Student: The target is a stress-response A/B barrel domain-containing protein: MSLVHNVFFVLNDDSTTAQDQLVASCHKYLRDHPGVTFFAAGKRTSDLCRPVNDQEFHVGLHVIFDTREAHDVYQTAPDHLQFIEENKATWKSVRVCDTDA

The starting binder is a nanobody: EVQLVESGGGVVQPGRSLRLSCAASGFDFSTHSMHWVRQAPGKGLEWIGNIGIRGITNYNPSLKSLVTISRDDSTNTLYLQMNSLRAEDTAIYYCAREQLGGLEVDPLLALDSWGKGTLVTVSS

Here is the predicted structure of the unmutated complex.
């Protein structure tokens, strides 16, 4: 059973530079973990703006794990903890949507 | 089981300094960010600050000039240094452990284990 892990960040400083720095940090620390079958991180698609399109976030992080166990190991991996320590002060809010697939 | 035991509280005169300790056991201390929180009489919880696994500290902006948090992973001990104490710093001071891998922005929502607290009374 795969786990689809979706994270949406709102930054205190919403400048393009700050958004690019968070995206780079996601790629640096979060891409290469055991059991990850899909990884993407990027800025919100600005021109998809229908009423159903959530406009309240700046950066999306999307990771698919082949098992729940792989996700649980990732949560405590040193690179994941370093990502949090380096970036958490920049976050205004974070929303996480996890799906069994 | 997880245990967090605060010590070093007591009665102290205004203007003085005080260092609180928190002895941790029952978990791998070196893998968790650790926090100090206080509660003045009749008030809500006030987050003081934290220290991460690599020593990066973050403080409540209103307290930043008055406090320093440190950790000693070899003795599983968390410290809070408070300077220039005022009567308004009278509170129960709690040591708390951050859940691993959480993304909560509100630091009080990120805490999964708490000590019983140590009372600091600032009185002339």
């Amino acid at each position: 059973m795969s786990l689809v892990h979706n994270v949406f960040f709102v930054l205190n400083d919403d400048s393009t530079t700050a958004q690019d720095q968070l995206v780079a940090s996601c790629h640096k620390y979060l891409r290469d973990h055991p059991g990850v079958t899909f990884f993407a991180a990027g800025k919100r698609t600005s021109d998809l703006c229908r009423p159903v399109n959530d406009q309240e976030f700046h950066v999306g992080l999307h990771v698919i794990f082949d098992t729940r166990e792989a996700h649980d190991v990732y949560q405590t991996a040193p690179d994941h903890l370093q990502f949090i320590e380096e970036n958490k002060a920049t976050w205004k809010s974070v929303r996480v949507c996890d799906t069994d697939a | 089981e997880v245990q967090l035991v605060e010590s070093g509280g007591g009665v102290v005169q205004p203007g003085r300094s005080l260092r609180l300790s928190c002895a941790a056991s029952g978990f791998d201390f070196s893998t968790h960010s650790m926090h100090w929180v206080r509660q003045a009489p009749g008030k809500g919880l006030e987050w003081i600050g934290n220290i991460g696994i690599r020593g990066i500290t973050n403080y409540n902006p209103s307290l930043k000039s008055l406090v320093t948090i440190s950790r000693d992973d070899s003795t599983n001990t968390l410290y809070l240094q408070m300077n220039s104490l005022r009567a308004e710093d009278t509170a129960i001071y709690y040591c708390a452990r951050e859940q691993l891998g959480g993304l909560e922005v509100d630091p009080l929502l990120a805490l999964d284990s708490w000590g019983k607290g140590t009372l600091v009374t600032v009185s002339s």

With each chain numbered sequentially, not by an antibody scheme, how does it sit?

Tutor: In its CDR2 loop, Arg54 rests against Gln82 and Glu85 on a target helix. In CDR3, Glu98 forms a salt bridge and Glu104 a backbone hydrogen bond with target Lys88. Leu100 meets target Thr76, Leu103 lies among target Val7, Ile84, Trp91 and Val94, and Val105 covers target Trp91, Lys92 and Ser93. All structures and outcomes here are computed predictions, untested by experiment.

Student: Binder Ile53 grazes target Glu85, and Gly102 grazes target Ile84 and Lys88. Does Ile53Phe+Gly102Ser weaken the interaction?

Tutor: No, the predicted interaction tightens greatly, making this the incumbent, the design that subsequent trials build on. Phe53 lies against target Leu81, Gln82 and Glu85. Backbone hydrogen bonds link Phe53 and Arg54 to target Glu85 and Ser102 to target Lys88, though Leu103 leaves target Val7. Both loops seem better anchored, but the credit cannot be divided.

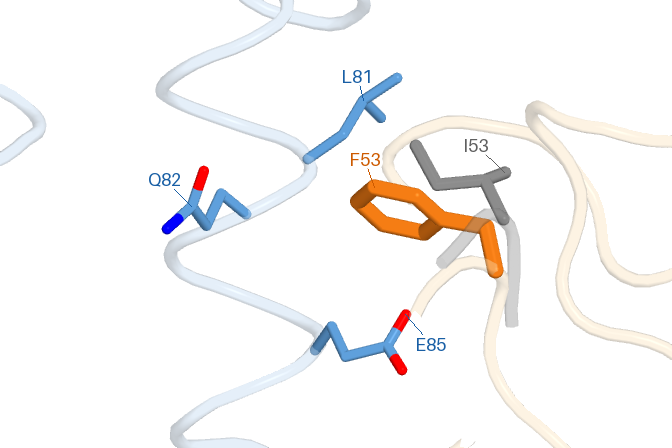
Ile53Phe beside target Leu81, Gln82 and Glu85, with the old side chain gray, the new one orange and target residues blue. In every panel, a dashed line is a polar contact in that particular model; the text goes by what most predictions agree on, which may be fewer bonds.

Student: Binder Gly101 skims target Gln75, His80, Leu81 and Ile84, while Val105 covers target Trp91 through Ser93. Is binding preserved, improved or reduced following Gly101Phe+Val105Asp?

Tutor: Greatly reduced in the prediction, with no reliable pose. The ring may crowd the helices, or aspartate may bury a charge against tryptophan.

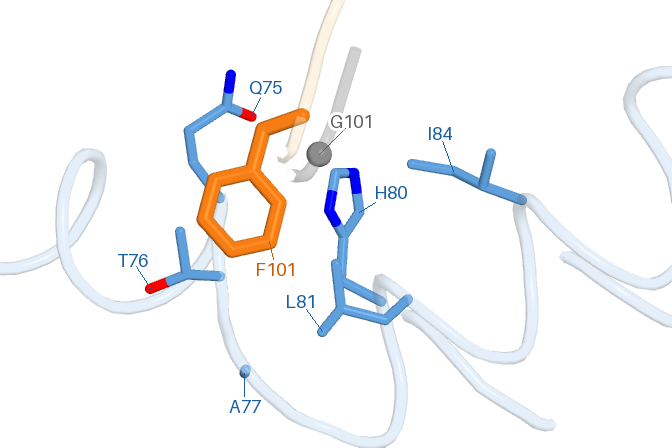
Gly101Phe overlaid on the incumbent's pose, near target Gln75, His80, Leu81 and Ile84.

Student: Binder Gly55 brushes target Glu85, and Ser102 bonds to target Lys88. After Gly55Ser+Ser102Gly, how well does it bind?

Tutor: It is expected to bind less well. Ser55 finds no lasting contact, Gly102 loses the bond, and binder residues 53, 54 and 56 lose their backbone bonds to target Glu85. Either replacement could loosen the hold on the helix.

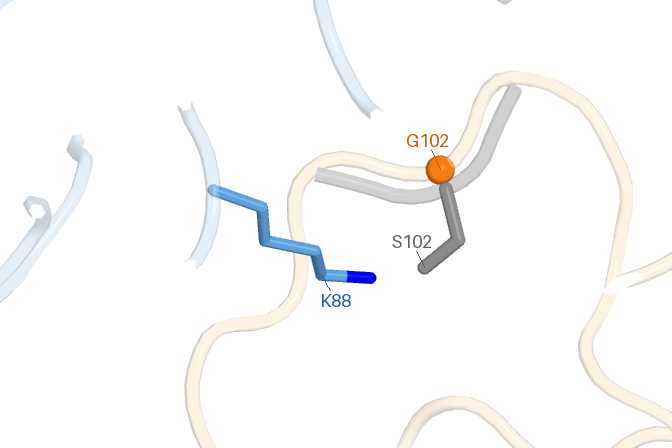
Ser102Gly beside target Lys88.

Student: Binder Leu103 touches target Ile84, Trp91 and Val94, and Val105 shares that tryptophan. How does Leu103Phe+Val105Tyr compare with the incumbent?

Tutor: It is predicted to underperform badly, and its placement is uncertain. Two aromatic rings may be more than this patch accommodates.

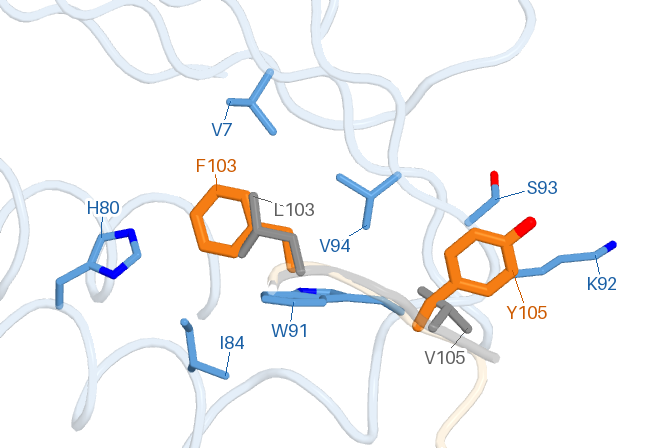
Leu103Phe+Val105Tyr near target Val7, Ile84, Trp91 and Val94.

Student: Binder Gly101 and Leu103 both border target Ile84. Does binding rise after Gly101Ala+Leu103Gly?

Tutor: No, computed binding falls sharply, and no dependable pose emerges. Removing leucine probably empties a hydrophobic pocket, although alanine's added methyl could also hurt.

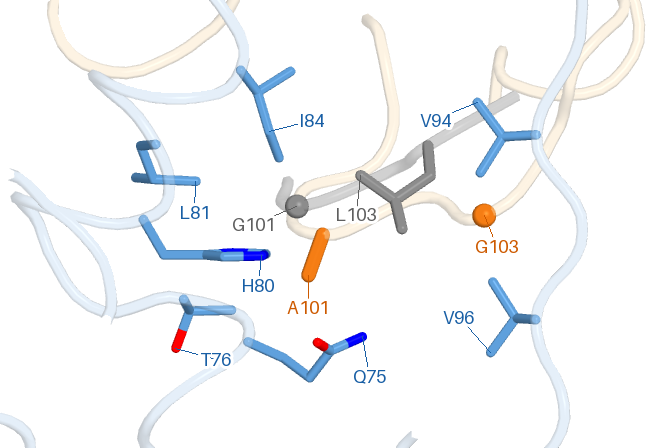
Gly101Ala+Leu103Gly overlaid on the incumbent's pose, near target His80, Ile84 and Val94.

Student: Binder Ser102 bonds to target Lys88, and Leu103 sits by target Ile84 and Trp91. Would Ser102Glu+Leu103Arg bind less well than the incumbent?

Tutor: Yes, far less well by prediction. There is no trustworthy structure, but putting charged arginine among nonpolar side chains is a likely cost.

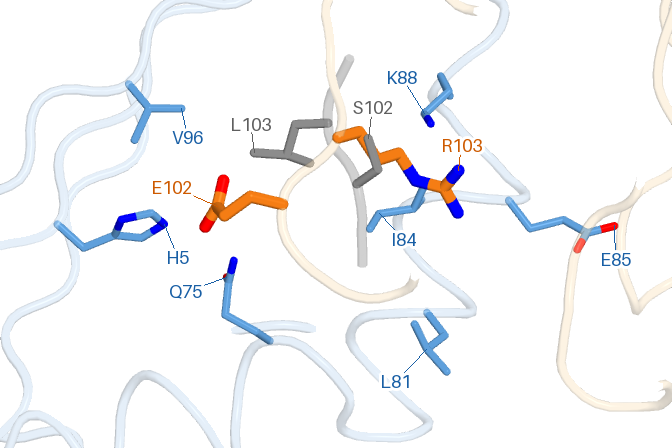
Ser102Glu+Leu103Arg overlaid on the incumbent's pose, near target Ile84, Glu85, Lys88 and Val96.

Student: Binder Gly52 just reaches target Glu85, and Val105 rests on target Trp91 through Ser93. Does Gly52Lys+Val105Phe weaken the interaction?

Tutor: Yes, the modelled interaction weakens severely, leaving no clear pose. Lysine might complement glutamate's charge, but both replacements add bulk where room may be scarce.

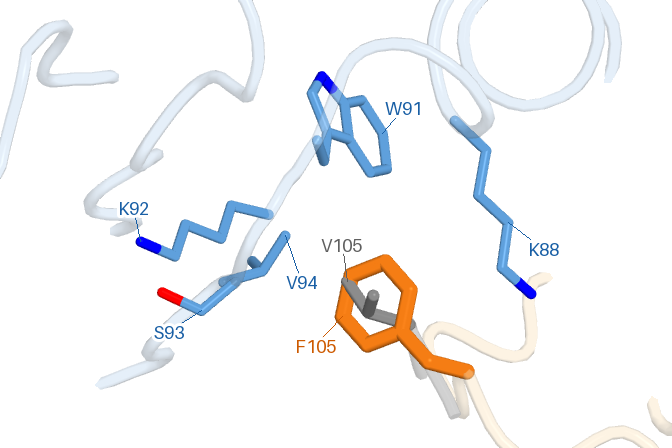
Val105Phe beside target Lys88 and Trp91 through Val94.

Student: Binder Gly55 brushes target Glu85, and Leu103 contacts target Ile84, Trp91 and Val94. Is binding preserved, improved or reduced following Gly55Arg+Leu103Phe?

Tutor: Preserved in the prediction, so the incumbent stays. Arg55 makes a backbone bond to target Glu85, and Phe103 adds target Val7, Phe9, His80 and Phe83 to leucine's contacts, without an overall gain. The pocket apparently accepts a ring, which points toward Val105Tyr as the trouble in Leu103Phe+Val105Tyr.

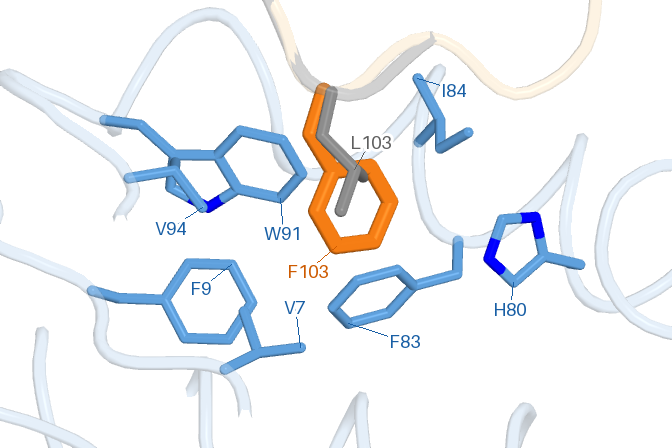
Leu103Phe among target Val7, Phe9, His80, Phe83, Ile84, Trp91 and Val94.

Student: Neither binder Thr31, in CDR1, nor Leu111, in CDR3, consistently touches the target. After Thr31Ile+Leu111Ile, how well does it bind?

Tutor: Better than before, the prediction says, and both replacements enter the incumbent. Ile31 only grazes target Leu81, and Ile111 has no stable target contact, so the contacts do not explain the gain.

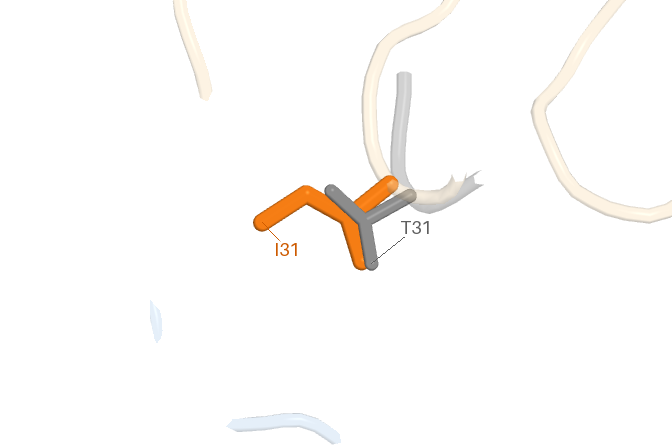
Thr31Ile, with no target residue close enough to draw.

Student: Binder Phe53 lies against target Leu81 and Glu85, and Gly101 skims target Gln75 and His80. How does Phe53Asp+Gly101His measure up?

Tutor: It is predicted to fall far short of the incumbent, with no settled pose. Aspartate may repel target Glu85 while giving up nonpolar packing, and histidine may not fit where glycine does.

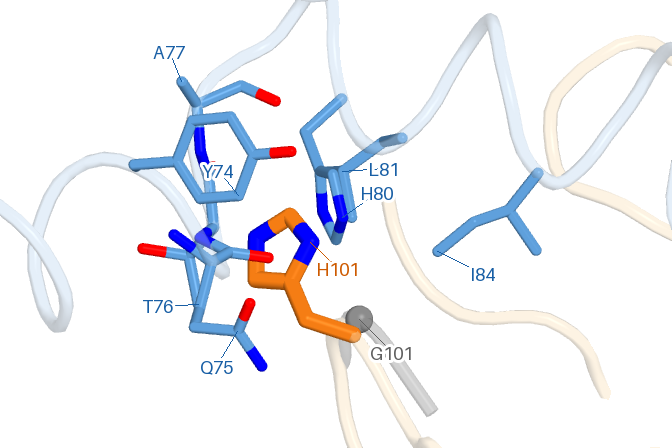
Gly101His overlaid on the incumbent's pose, near target Gln75, His80, Leu81 and Ile84.

Student: Binder Phe53 has those same contacts, and Asn58 lightly touches target Ala89. Does binding rise after Phe53Asn+Asn58Ile?

Tutor: No, predicted binding drops steeply. Asn53 keeps the backbone bond to target Glu85 but loses the packing. Ile58 now presses on target Ala89 and Arg54 on target Gln82. This suggests that position 53 needs nonpolar surface, though the change at 58 may also cost something.

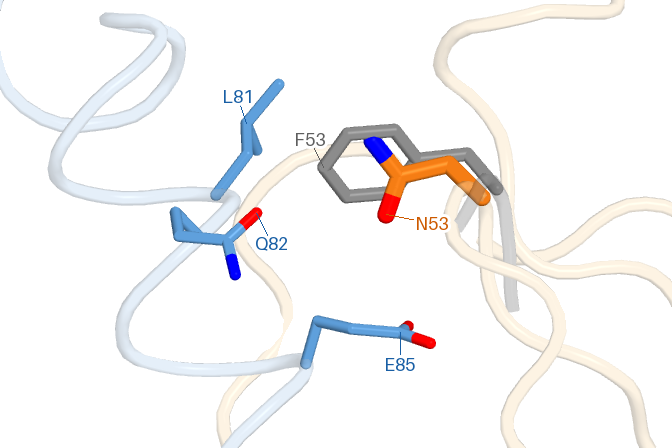
Phe53Asn beside target Leu81, Gln82 and Glu85.

Student: Binder Ser102 bonds to target Lys88, and Leu103 now contacts target Val7, Ile84, Trp91 and Val94. Would Ser102Tyr+Leu103Met bind less well?

Tutor: Yes, it is expected to bind much less well. Met103 keeps those contacts and adds target Phe9, but both Tyr102 and Glu104 lack the backbone bonds to target Lys88. Bulky tyrosine may be displacing the loop.

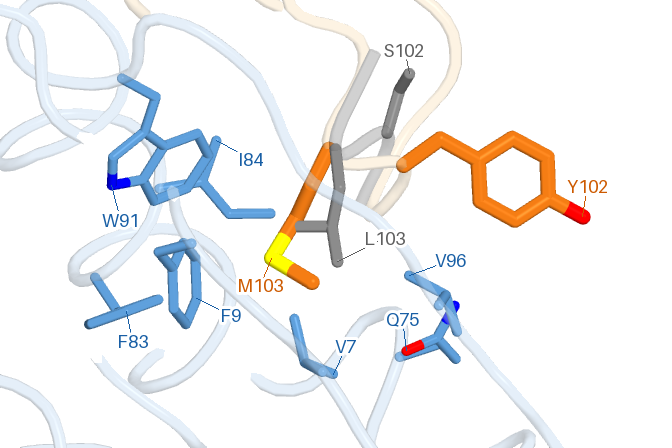
Ser102Tyr+Leu103Met near target Val7, Phe9, Ile84 and Trp91.

Student: Binder Ile31 and Gly101 each graze target Leu81. Does Ile31Phe+Gly101Gln weaken the interaction?

Tutor: Yes, drastically in the model, which cannot place the binder reliably. Each trial enlarging Gly101 so far fares this way, suggesting a tight space, though each includes a second replacement.

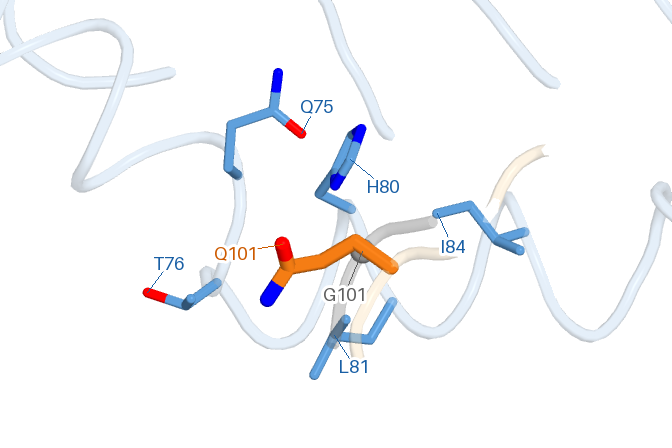
Gly101Gln overlaid on the incumbent's pose, near target Gln75, His80, Leu81 and Ile84.

Student: Binder Phe53 rests on target Leu81, Arg54 hydrogen-bonds to target Gln82, and both contact target Glu85. Is binding preserved, improved or reduced following Phe53Met+Arg54Thr?

Tutor: Improved in the prediction, and this becomes the incumbent. Met53 lies along target Leu81 and Gln82. Both new residues keep backbone bonds to target Glu85, and Thr54 adds another hydrogen bond to it, although binder Ile56 loses its own. Flexible methionine and a short hydroxyl-bearing side chain may fit the helix more closely, but neither is tried alone.

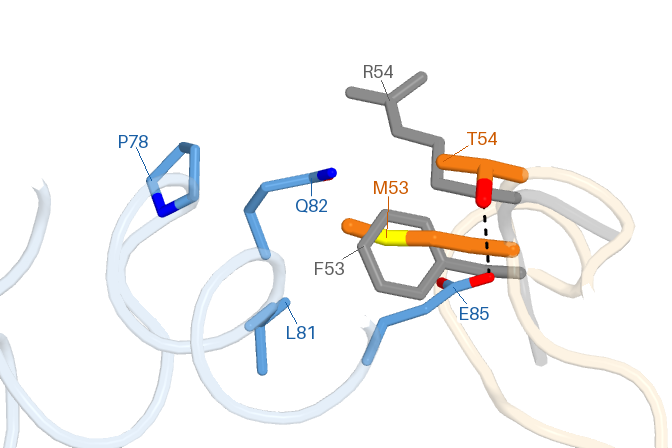
Phe53Met+Arg54Thr beside target Pro78, Leu81, Gln82 and Glu85.

Student: Binder Ile31 brushes target Leu81, and Gly52 brushes target Glu85. After Ile31Met+Gly52Ala, how well does it bind?

Tutor: Far less well, by prediction. Those light contacts persist, but Met53 leaves target Gln82, and both Met53 and Thr54 lose their backbone bonds to target Glu85. The loop may need glycine at 52 to adopt its bonding shape, though Met31 could contribute.

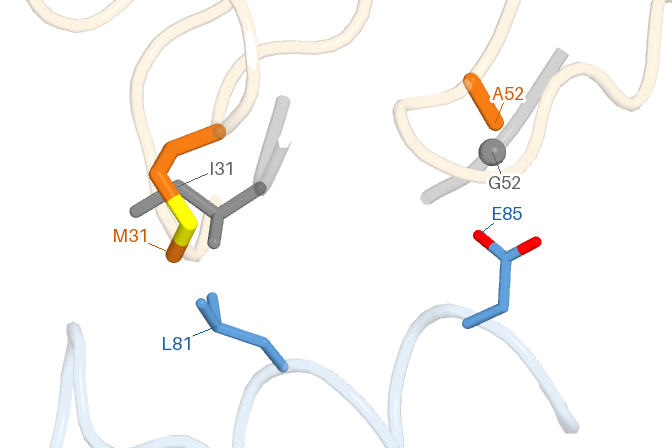
Ile31Met+Gly52Ala near target Leu81 and Glu85.

Student: Binder Glu98 has its salt bridge, and Glu104 its backbone bond, to target Lys88. How does Glu98Arg+Glu104Arg compare with the incumbent?

Tutor: It is predicted to do much worse, with no convincing pose. Two positive charges near the lysine probably turn attraction into repulsion.

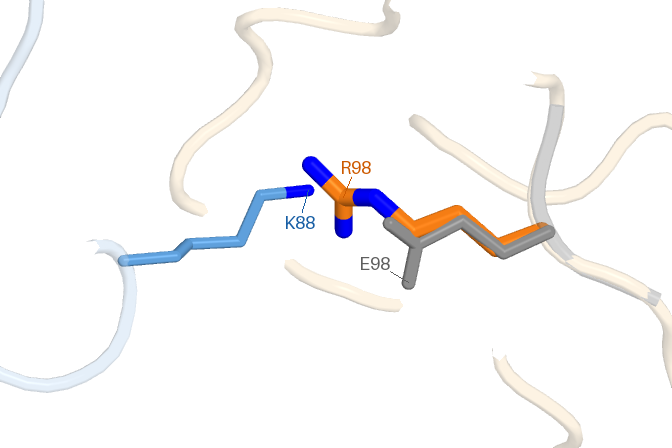
Glu98Arg overlaid on the incumbent's pose, beside target Lys88.

Student: Binder Met53 spans target Leu81 and Gln82, and Val105 covers target Trp91 through Ser93. Does binding rise after Met53Ile+Val105Leu?

Tutor: No, computed binding falls a long way. Ile53 keeps target Leu81 and the backbone bond to Glu85 but loses Gln82, while Leu105 adds target Lys88 and Val94. Branched isoleucine may follow the helix poorly, and leucine's extra contacts may reflect crowding.

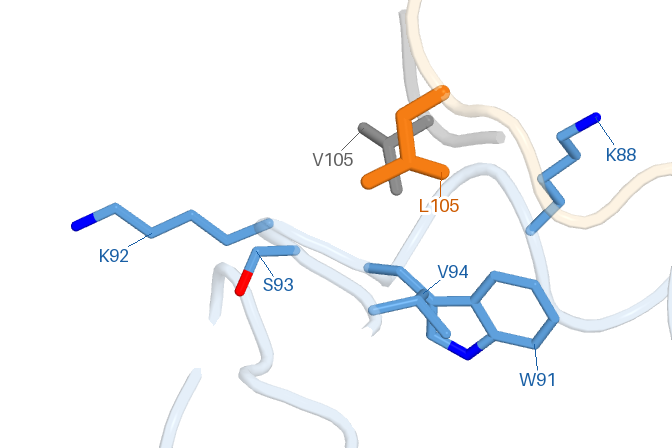
Val105Leu beside target Lys88 and Trp91 through Val94.

Student: Binder Glu98 pairs with target Lys88, and Val105 sits as before. Would Glu98Gln+Val105Met bind less well?

Tutor: Yes, much less well in the model. Gln98 scarcely reaches the lysine, Met105 trades target Lys92 and Ser93 for Lys88 and Val94, and Met53 loses its backbone bond to target Glu85. The missing salt bridge and the longer side chain at 105 are both plausible causes.

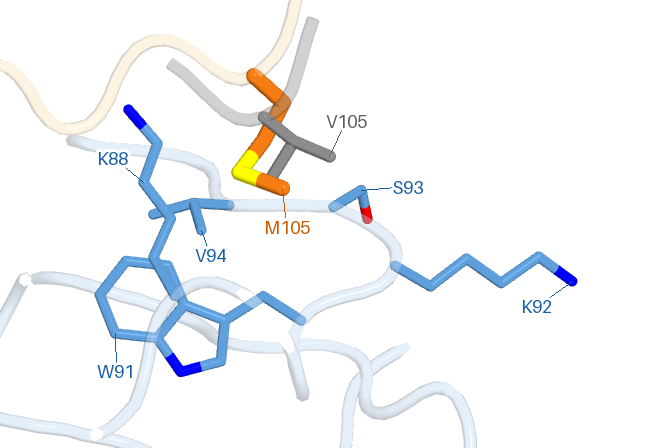
Val105Met beside target Lys88 and Trp91 through Val94.

Student: Which design comes out best overall?

Tutor: The one carrying Thr31Ile+Ile53Met+Arg54Thr+Gly102Ser+Leu111Ile. It has a confidently modelled interface and is predicted to bind far better than the start.

Its sequence is: EVQLVESGGGVVQPGRSLRLSCAASGFDFSIHSMHWVRQAPGKGLEWIGNIGMTGITNYNPSLKSLVTISRDDSTNTLYLQMNSLRAEDTAIYYCAREQLGSLEVDPLLAIDSWGKGTLVTVSS

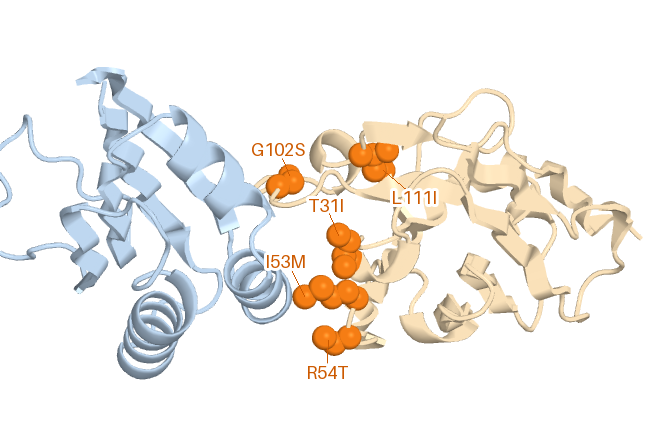
The final complex, with the target pale blue, the binder pale orange and side chains differing from the start as orange spheres.

Student: What does this target want from a binder?

Tutor: Since the replacements come in pairs, preferences at single positions are inferences. Along target Leu81, Gln82 and Glu85, the predictions favor methionine or phenylalanine at binder position 53 over isoleucine or a polar residue, best of all methionine with Thr54, and backbone bonds to that glutamate kept intact. Around target Lys88, they favor acidic Glu98, small Ser102 and backbone-bonded Glu104. The hydrophobic pocket at target Val7, Ile84, Trp91 and Val94 suits leucine or phenylalanine at binder 103, while the neighboring surface at target Trp91 through Ser93 suits compact valine at 105.

The predictions disfavor enlarging binder Gly52, Gly101 or Val105, putting charge at 53, 103 or 105, and removing the negative charge facing target Lys88. Extra contacts alone do not make a design better here, and close fit with preserved hydrogen bonds appears to matter more.